User: The target is an Enterococcus Mor transcription activator domain-containing protein.

Target sequence: MAYQNAFELLPEEIVKEIQKYVNSTILYIPKRSTERLPWGSKTASKELLRQRNQQIYQEYQLGKSTRELAGSYYMDIKSIQRIIRTIKKQC

Starting antibody Fv: VH: QVQLVQSGAEVKKPGASVKVSCKASGYTFTDYYMHWVRQAPGQGLEWMGRIDPWDGDTKYAPRLQDRVTMTRDTSTSTVYMELSSLRSEDTAVYYCARIGFDGGDYWGQGTTVTVSS VL: DVVMTQSPLSLPVTLGQPASISCKSSQSLLAGGYGLALNWFQQRPGQSPRRLIYWASKRVSGVPDRFSGSGSGTDFTLKISRVEAEDVGVYYCMQNMPSLLTFGQGTRLEIK

Predicted starting complex, target first:
Amino acid sequence: MAYQNAFELLPEEIVKEIQKYVNSTILYIPKRSTERLPWGSKTASKELLRQRNQQIYQEYQLGKSTRELAGSYYMDIKSIQRIIRTIKKQC
Amino acid sequence: QVQLVQSGAEVKKPGASVKVSCKASGYTFTDYYMHWVRQAPGQGLEWMGRIDPWDGDTKYAPRLQDRVTMTRDTSTSTVYMELSSLRSEDTAVYYCARIGFDGGDYWGQGTTVTVSS
Amino acid sequence: DVVMTQSPLSLPVTLGQPASISCKSSQSLLAGGYGLALNWFQQRPGQSPRRLIYWASKRVSGVPDRFSGSGSGTDFTLKISRVEAEDVGVYYCMQNMPSLLTFGQGTRLEIK
């Protein structure tokens, strides 16, 4: 499962409104109120973050720079560096 | 203009060590991995390892990992490859290379290392 | 360790005729949703190598369109639609899956 850029999915005005509250993060967008969410929605968010971080590390190993990763994931460089450093420690 | 300029040719005796430098210019040094690849006379390319200039993190080819050390100096935008316990089969041209996720690549001019008694 | 096996190792070709080089990997080179982590390099006599193809089929800017790459899973092909004199050299496939890079043995292309 690949992460999607909010600017590619949503109008720019909506993304900017979201950015007033959160930024440099992954958001789980739940189903509309007329639809049931999969069981363990909090667990799904944690799993999505784990998957994103593994994907970041894989791209890093494939030769993407930390600057390129920061741009691709709409994250600051220090956050990218922390993710990579953390995964490297886990061996 | 991206350039990778390597140190000059070396002649070494078996058992010695060699340290080859590769000075990068024309791009942000810490943004990209630097690879080392060698080529023995008449032979193919052998990947030796790579270094991340940002934090100095390395990965080495398993056949060489107990003899190769890669380091960098961010103040001079230079990477170094050191190969110890040299043998005659280490005679080769040694290249540094920036091989990215996509697009083109950049190679140094090569450094000939000759190991002979 | 991913082993890359090229064939043929020597490829004499008549000028203007097509050429085809095979590369097989010991493991799938599918790199998540990004495609196949397979590259082709050319080394002309006396020169450093240069990348021609990345992600199995994408041509590096400035590489002539007579060069094309294809493949799936573990089987990859570099094709030259009409060989020119400047194409003489050695061609290497290379995998860049995370952790380790591995080159094939090389294919020497020569004009008959």

Model: All structures and binding effects here are computed predictions, not experimental findings.

User: Numbering each chain sequentially, with binder residues marked HC (heavy) or LC (light) and target residues unmarked, what is your verdict on HC Y33L, HC D55S and LC A31Y together?

Model: Unfavourable; predicted binding goes down. HC Y33 hydrogen-bonds to the Y60 backbone and rests against Y60, Q61 and G63, HC D55 salt-bridges K88, and LC A31 grazes Q58 and L62. The variant cannot be placed reliably. Losing those polar bonds may hurt, but no single change is isolated.

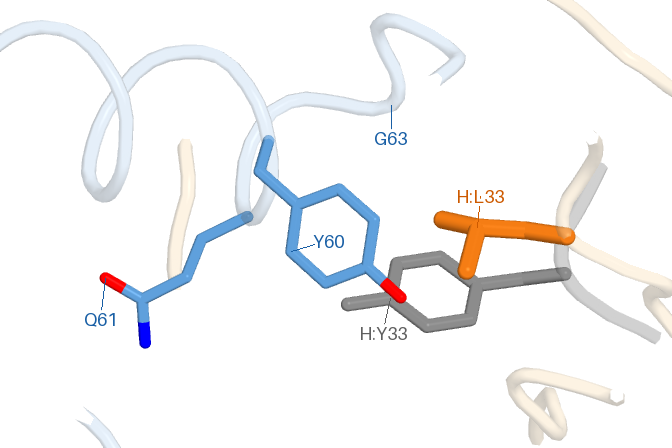
HC Y33L near Y60, Q61 and G63, with the old side chain gray, the new orange and target residues blue. The close-ups each come from a single predicted structure, whose polar contacts are dashed; the description keeps to bonds found in a majority of the models.

User: Characterise the outcome of LC Y34F.

Model: Impaired binding is predicted. The tyrosine lies against Q55 and E59 and hydrogen-bonds to both. Phenylalanine lacks only the hydroxyl, yet leaves the docking uncertain, suggesting that these bonds matter.

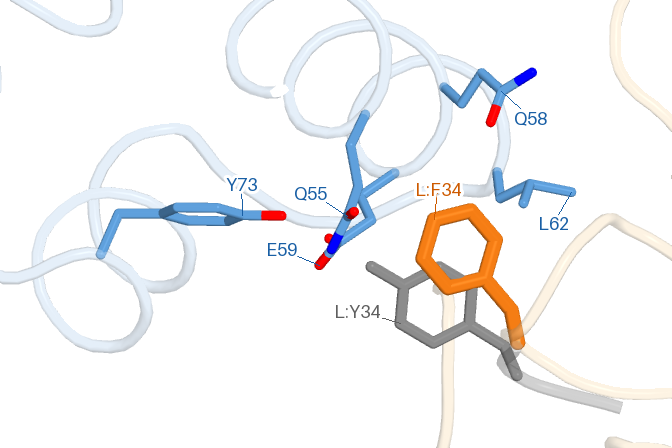
LC Y34F near Q55, E59 and L62.

User: How do HC Y32F, HC G100H and HC F101T alter the interaction?

Model: The modelled interaction is greatly diminished. HC F101 sits against L62 and K64, while HC Y32 skims E68 and HC G100 skims L62 and G63. No dependable structure emerges afterwards. Threonine may cover too little nonpolar surface, or histidine may crowd the loop.

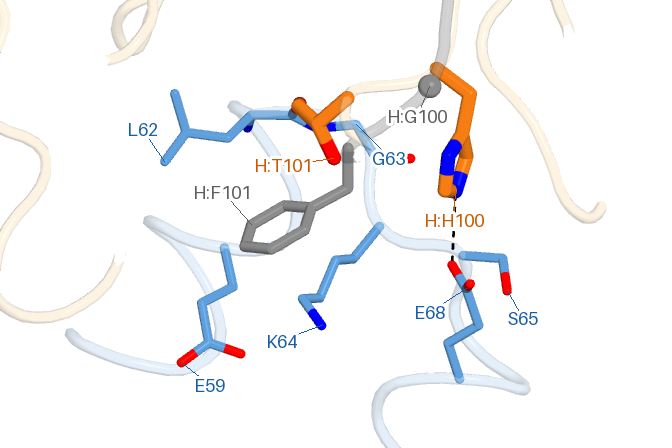
HC F101T and HC G100H near L62, G63 and K64.

User: Your verdict on HC D57Y, LC W55M and LC M97F?

Model: Unfavourable; computed binding falls. HC D57 salt-bridges K88, and L62 meets LC W55 and, faintly, LC M97. The new contacts are uncertain, but giving up a negative charge beside lysine or a broad ring beside leucine could each contribute.

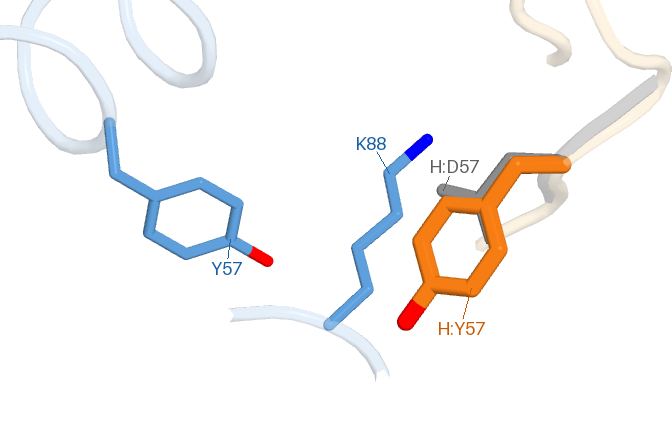
HC D57Y overlaid on the earlier pose, near target Y57 and K88.

User: Characterise HC Y33N with HC D52K.

Model: Severely impaired binding is predicted. Both original residues touch and hydrogen-bond to Y60, and the variant has no trustworthy placement. Asparagine lacks the ring's packing surface, while lysine may be repelled by nearby K88.

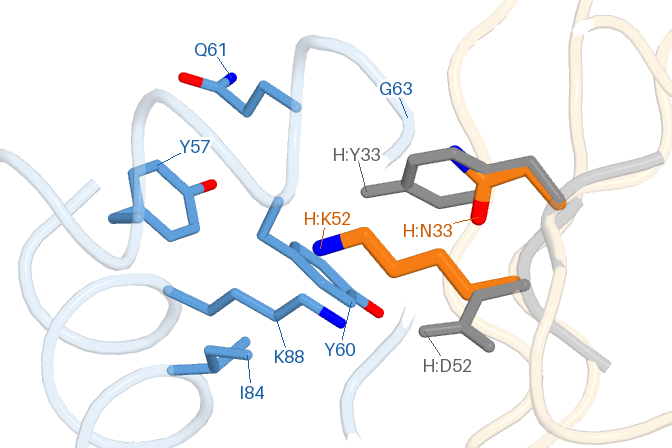
HC Y33N and HC D52K overlaid on the earlier pose, near Y60, Q61 and K88.

User: What do HC D57E and LC Y34R do to the interaction?

Model: It is sharply diminished in the prediction. The originals engage K88 and the Q55/E59 pair, respectively, and the replacements' contacts are unresolved. Glutamate keeps its charge and arginine could complement E59, so suitable charge alone seems insufficient.

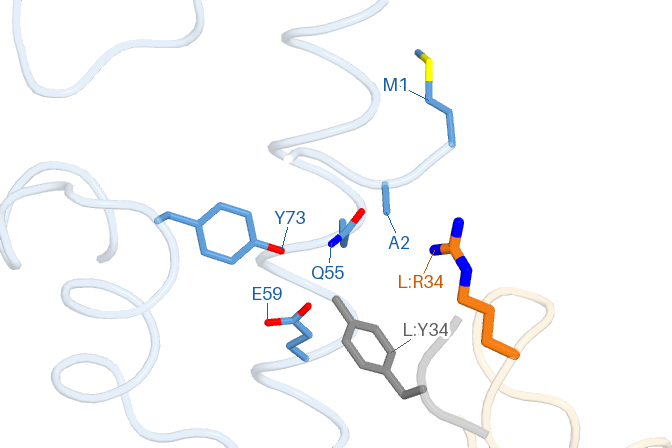
LC Y34R overlaid on the earlier pose, near Q55, E59 and Y73.

User: What verdict would you give HC G100M?

Model: Unfavourable; expected binding drops. Glycine only brushes L62 and G63, and methionine yields no reliable arrangement. The loop may need glycine's small size or backbone freedom.

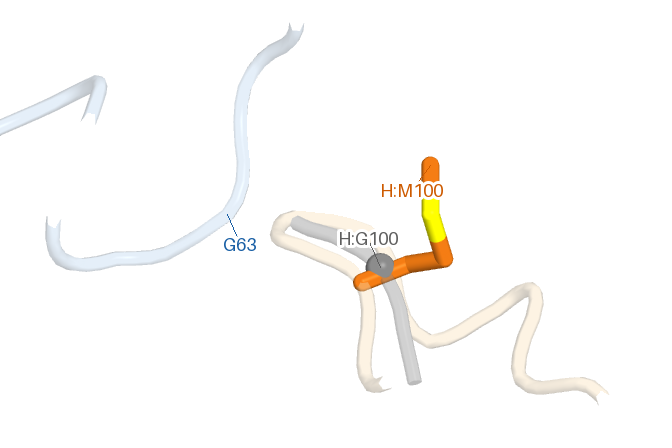
HC G100M near G63.

User: Describe the outcome of HC D52W.

Model: Strongly impaired binding is predicted. Aspartate fits against Y60 and hydrogen-bonds to it. Tryptophan leaves the complex poorly defined, plausibly because a bulky ring cannot replace a compact hydrogen-bond acceptor.

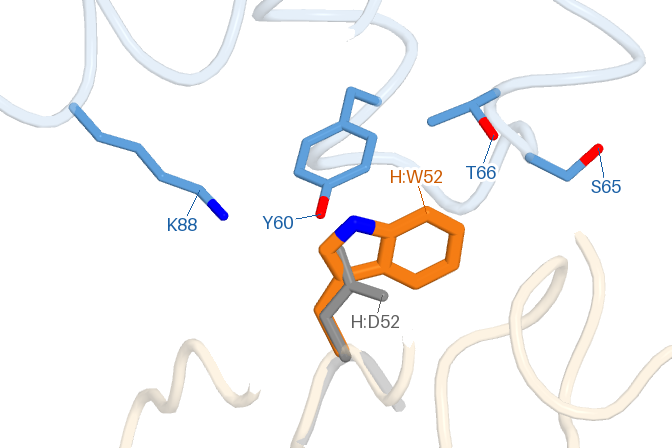
HC D52W overlaid on the earlier pose, near Y60 and K88.

User: State how HC D31E, HC W54D and HC D102R alter the interaction.

Model: The predicted interaction is enhanced, and this variant replaces the start as the working design. HC E31 keeps the R67 salt bridge and adds a backbone-to-backbone hydrogen bond with T66. HC D54 still meets Q81 and turns packing against R85 into a salt bridge. HC R102 trades one like-charge neighbour, E68, for another, K64. The new bonds plausibly help, though the credit cannot be divided.

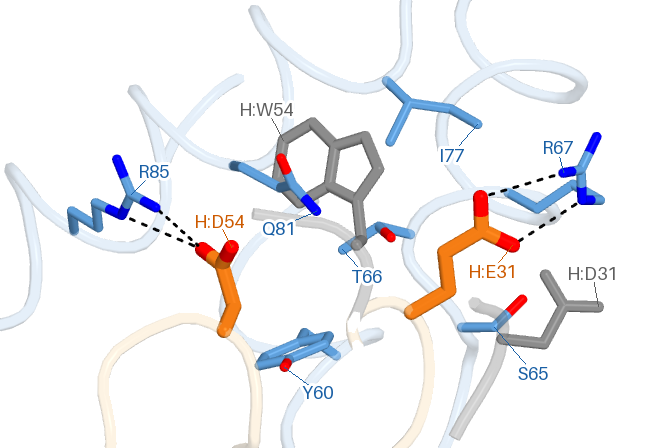
HC D31E and HC W54D near T66, R67, Q81 and R85.

User: Your verdict on HC E31D?

Model: Very unfavourable; predicted binding falls steeply. Glutamate engages T66 and R67, whereas restoring aspartate makes the docking unreliable. The extra carbon may let both bonds form together. Aspartate does reach R67 in the starting design, so this preference may depend on the accompanying changes.

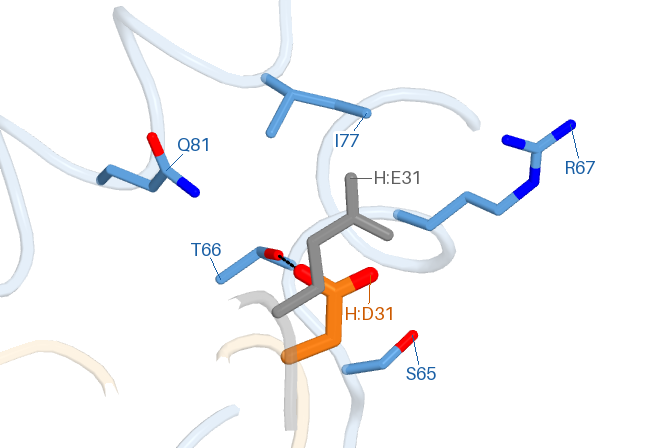
HC E31D near S65, T66 and R67.

User: Characterise LC L100R.

Model: Essentially unchanged binding is predicted. Neither side chain touches the target consistently, which probably explains the indifference. The working design keeps leucine.

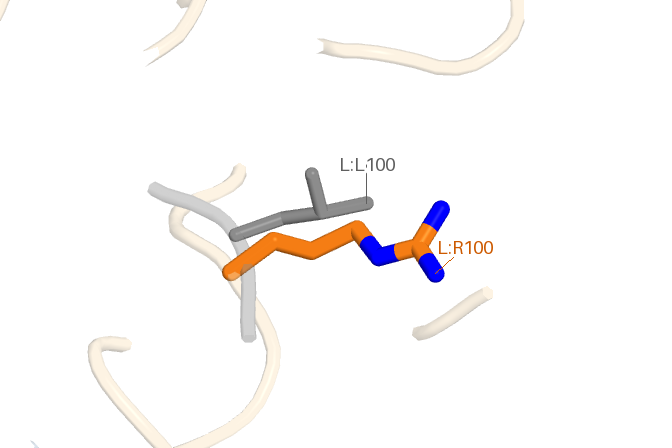
LC L100R, with no target residue close enough to draw.

User: How does HC Y32N alter the interaction?

Model: The modelled interaction is greatly enhanced, and the change joins the working design. Asparagine retains tyrosine's contact with S65 and adds a hydrogen bond to the G63 backbone, while HC E31 now also meets S65. A smaller polar side chain apparently fits this target loop more closely.

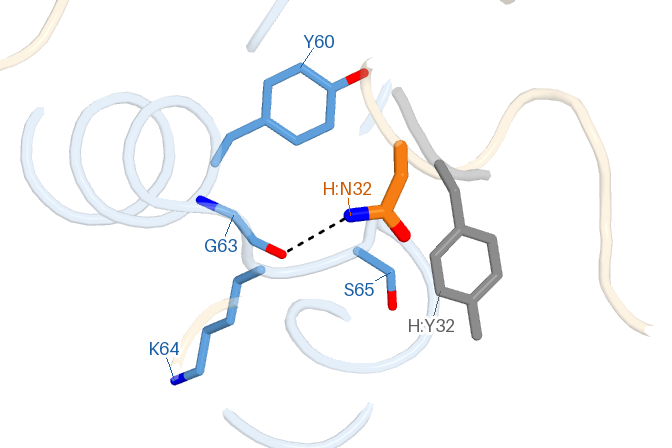
HC Y32N near G63, K64 and S65.

User: What is the verdict on HC F101Q, LC G32K and LC N96L?

Model: Very unfavourable; computed binding drops sharply. HC Q101 keeps the ring's contacts with L62, G63 and K64 and the backbone bond to G63, but loses E59. LC K32 newly grazes Q58, and LC L96 meets L62 more fully. The binder also shifts, so the cause is unclear, though losing the aromatic ring may contribute.

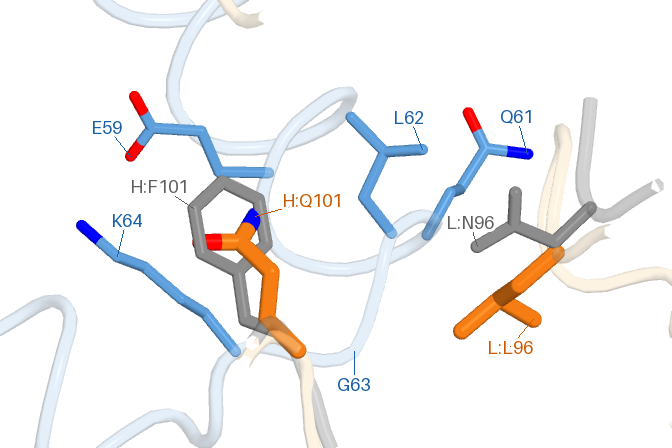
HC F101Q and LC N96L near E59, L62, G63 and K64.

User: Describe the outcome of LC S99G.

Model: Predicted binding is about unchanged. Serine only brushes Q61 at this stage and glycine makes no lasting contact, so little seems lost. Serine stays.

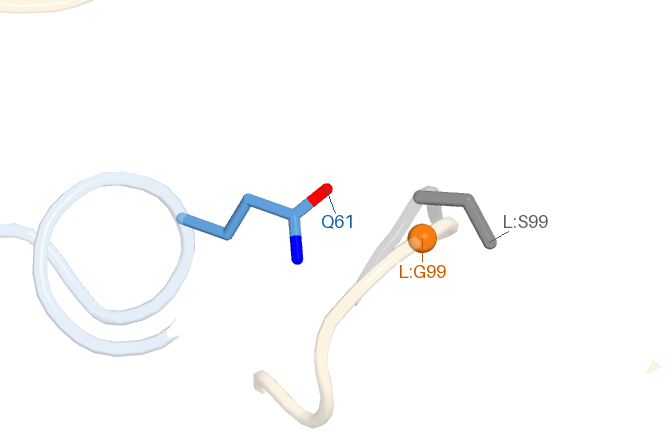
LC S99G near Q61.

User: How do HC D52F and HC F101L affect the interaction?

Model: It is predicted to be greatly diminished. HC D52 bonds to Y60 and, by now, K88, while HC F101 spans E59, L62, G63 and K64. The variant has no convincing placement. Losing the aspartate is a likely cause, as with HC D52W, but the leucine may also cost packing.

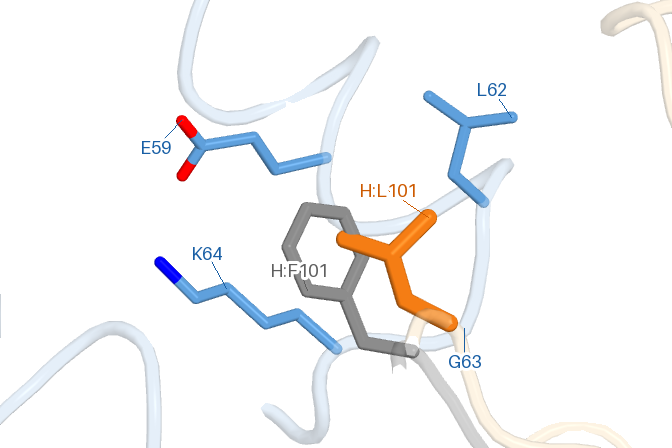
HC F101L overlaid on the earlier pose, near E59, L62, G63 and K64.

User: Your verdict on LC A31V with LC P98E?

Model: Favourable; predicted binding goes up, and both enter the working design. LC V31 reaches L62, where alanine has no steady contact, while LC E98 touches Q61 less than proline does. HC Y33 gains a hydrogen bond to Q61, and LC Y34 loses contact with L62. Valine's nonpolar packing and the new bond may explain the gain, but neither change is tested alone.

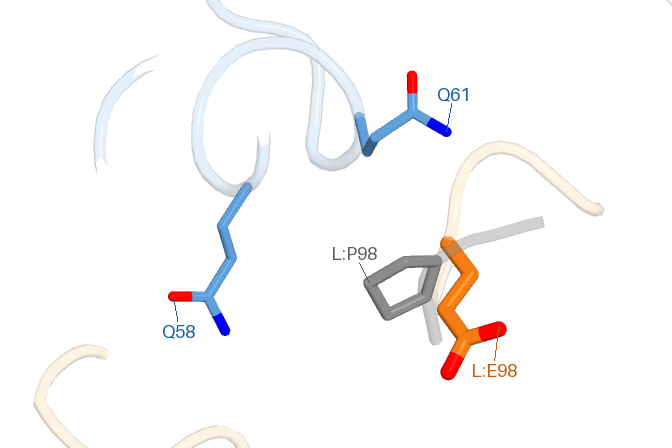
LC P98E near Q58 and Q61.

User: Which design is best overall?

Model: The one carrying HC D31E, HC Y32N, HC W54D, HC D102R, LC A31V and LC P98E. It is predicted to bind far better than the start, with a confidently modelled interface.

Final sequence: VH: QVQLVQSGAEVKKPGASVKVSCKASGYTFTENYMHWVRQAPGQGLEWMGRIDPDDGDTKYAPRLQDRVTMTRDTSTSTVYMELSSLRSEDTAVYYCARIGFRGGDYWGQGTTVTVSS VL: DVVMTQSPLSLPVTLGQPASISCKSSQSLLVGGYGLALNWFQQRPGQSPRRLIYWASKRVSGVPDRFSGSGSGTDFTLKISRVEAEDVGVYYCMQNMESLLTFGQGTRLEIK

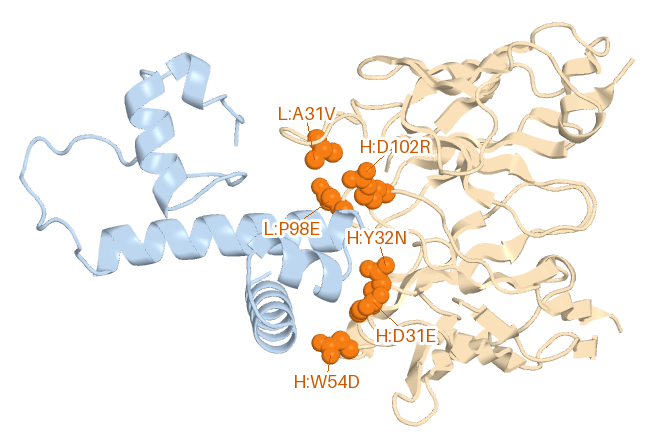
The final complex, with the target pale blue, the binder pale orange and side chains that differ from the start as orange spheres.

User: What does this target want from a binder?

Model: The predictions favour acidic side chains facing its basic helical residues: HC E31 at R67, HC D54 at R85, and HC D52, HC D55 and HC D57 around K88. Length matters too, with glutamate preferred at HC 31 in the background tested.

They favour small, polar HC N32 against the G63–S65 loop, where it finally bonds to the S65 backbone, and hydrogen-bonding tyrosines at HC 33 and LC 34, facing Q61 and E59. Nonpolar HC F101, LC V31 and LC W55 surround L62. LC S99 bonds to Q61 in the final model, despite seeming dispensable earlier.

They argue against bulk at HC 52 or HC 100 and against removing the LC Y34 hydroxyl. Replacing HC Y33, HC D57 or HC F101 also looks risky, although that evidence comes only from combined changes.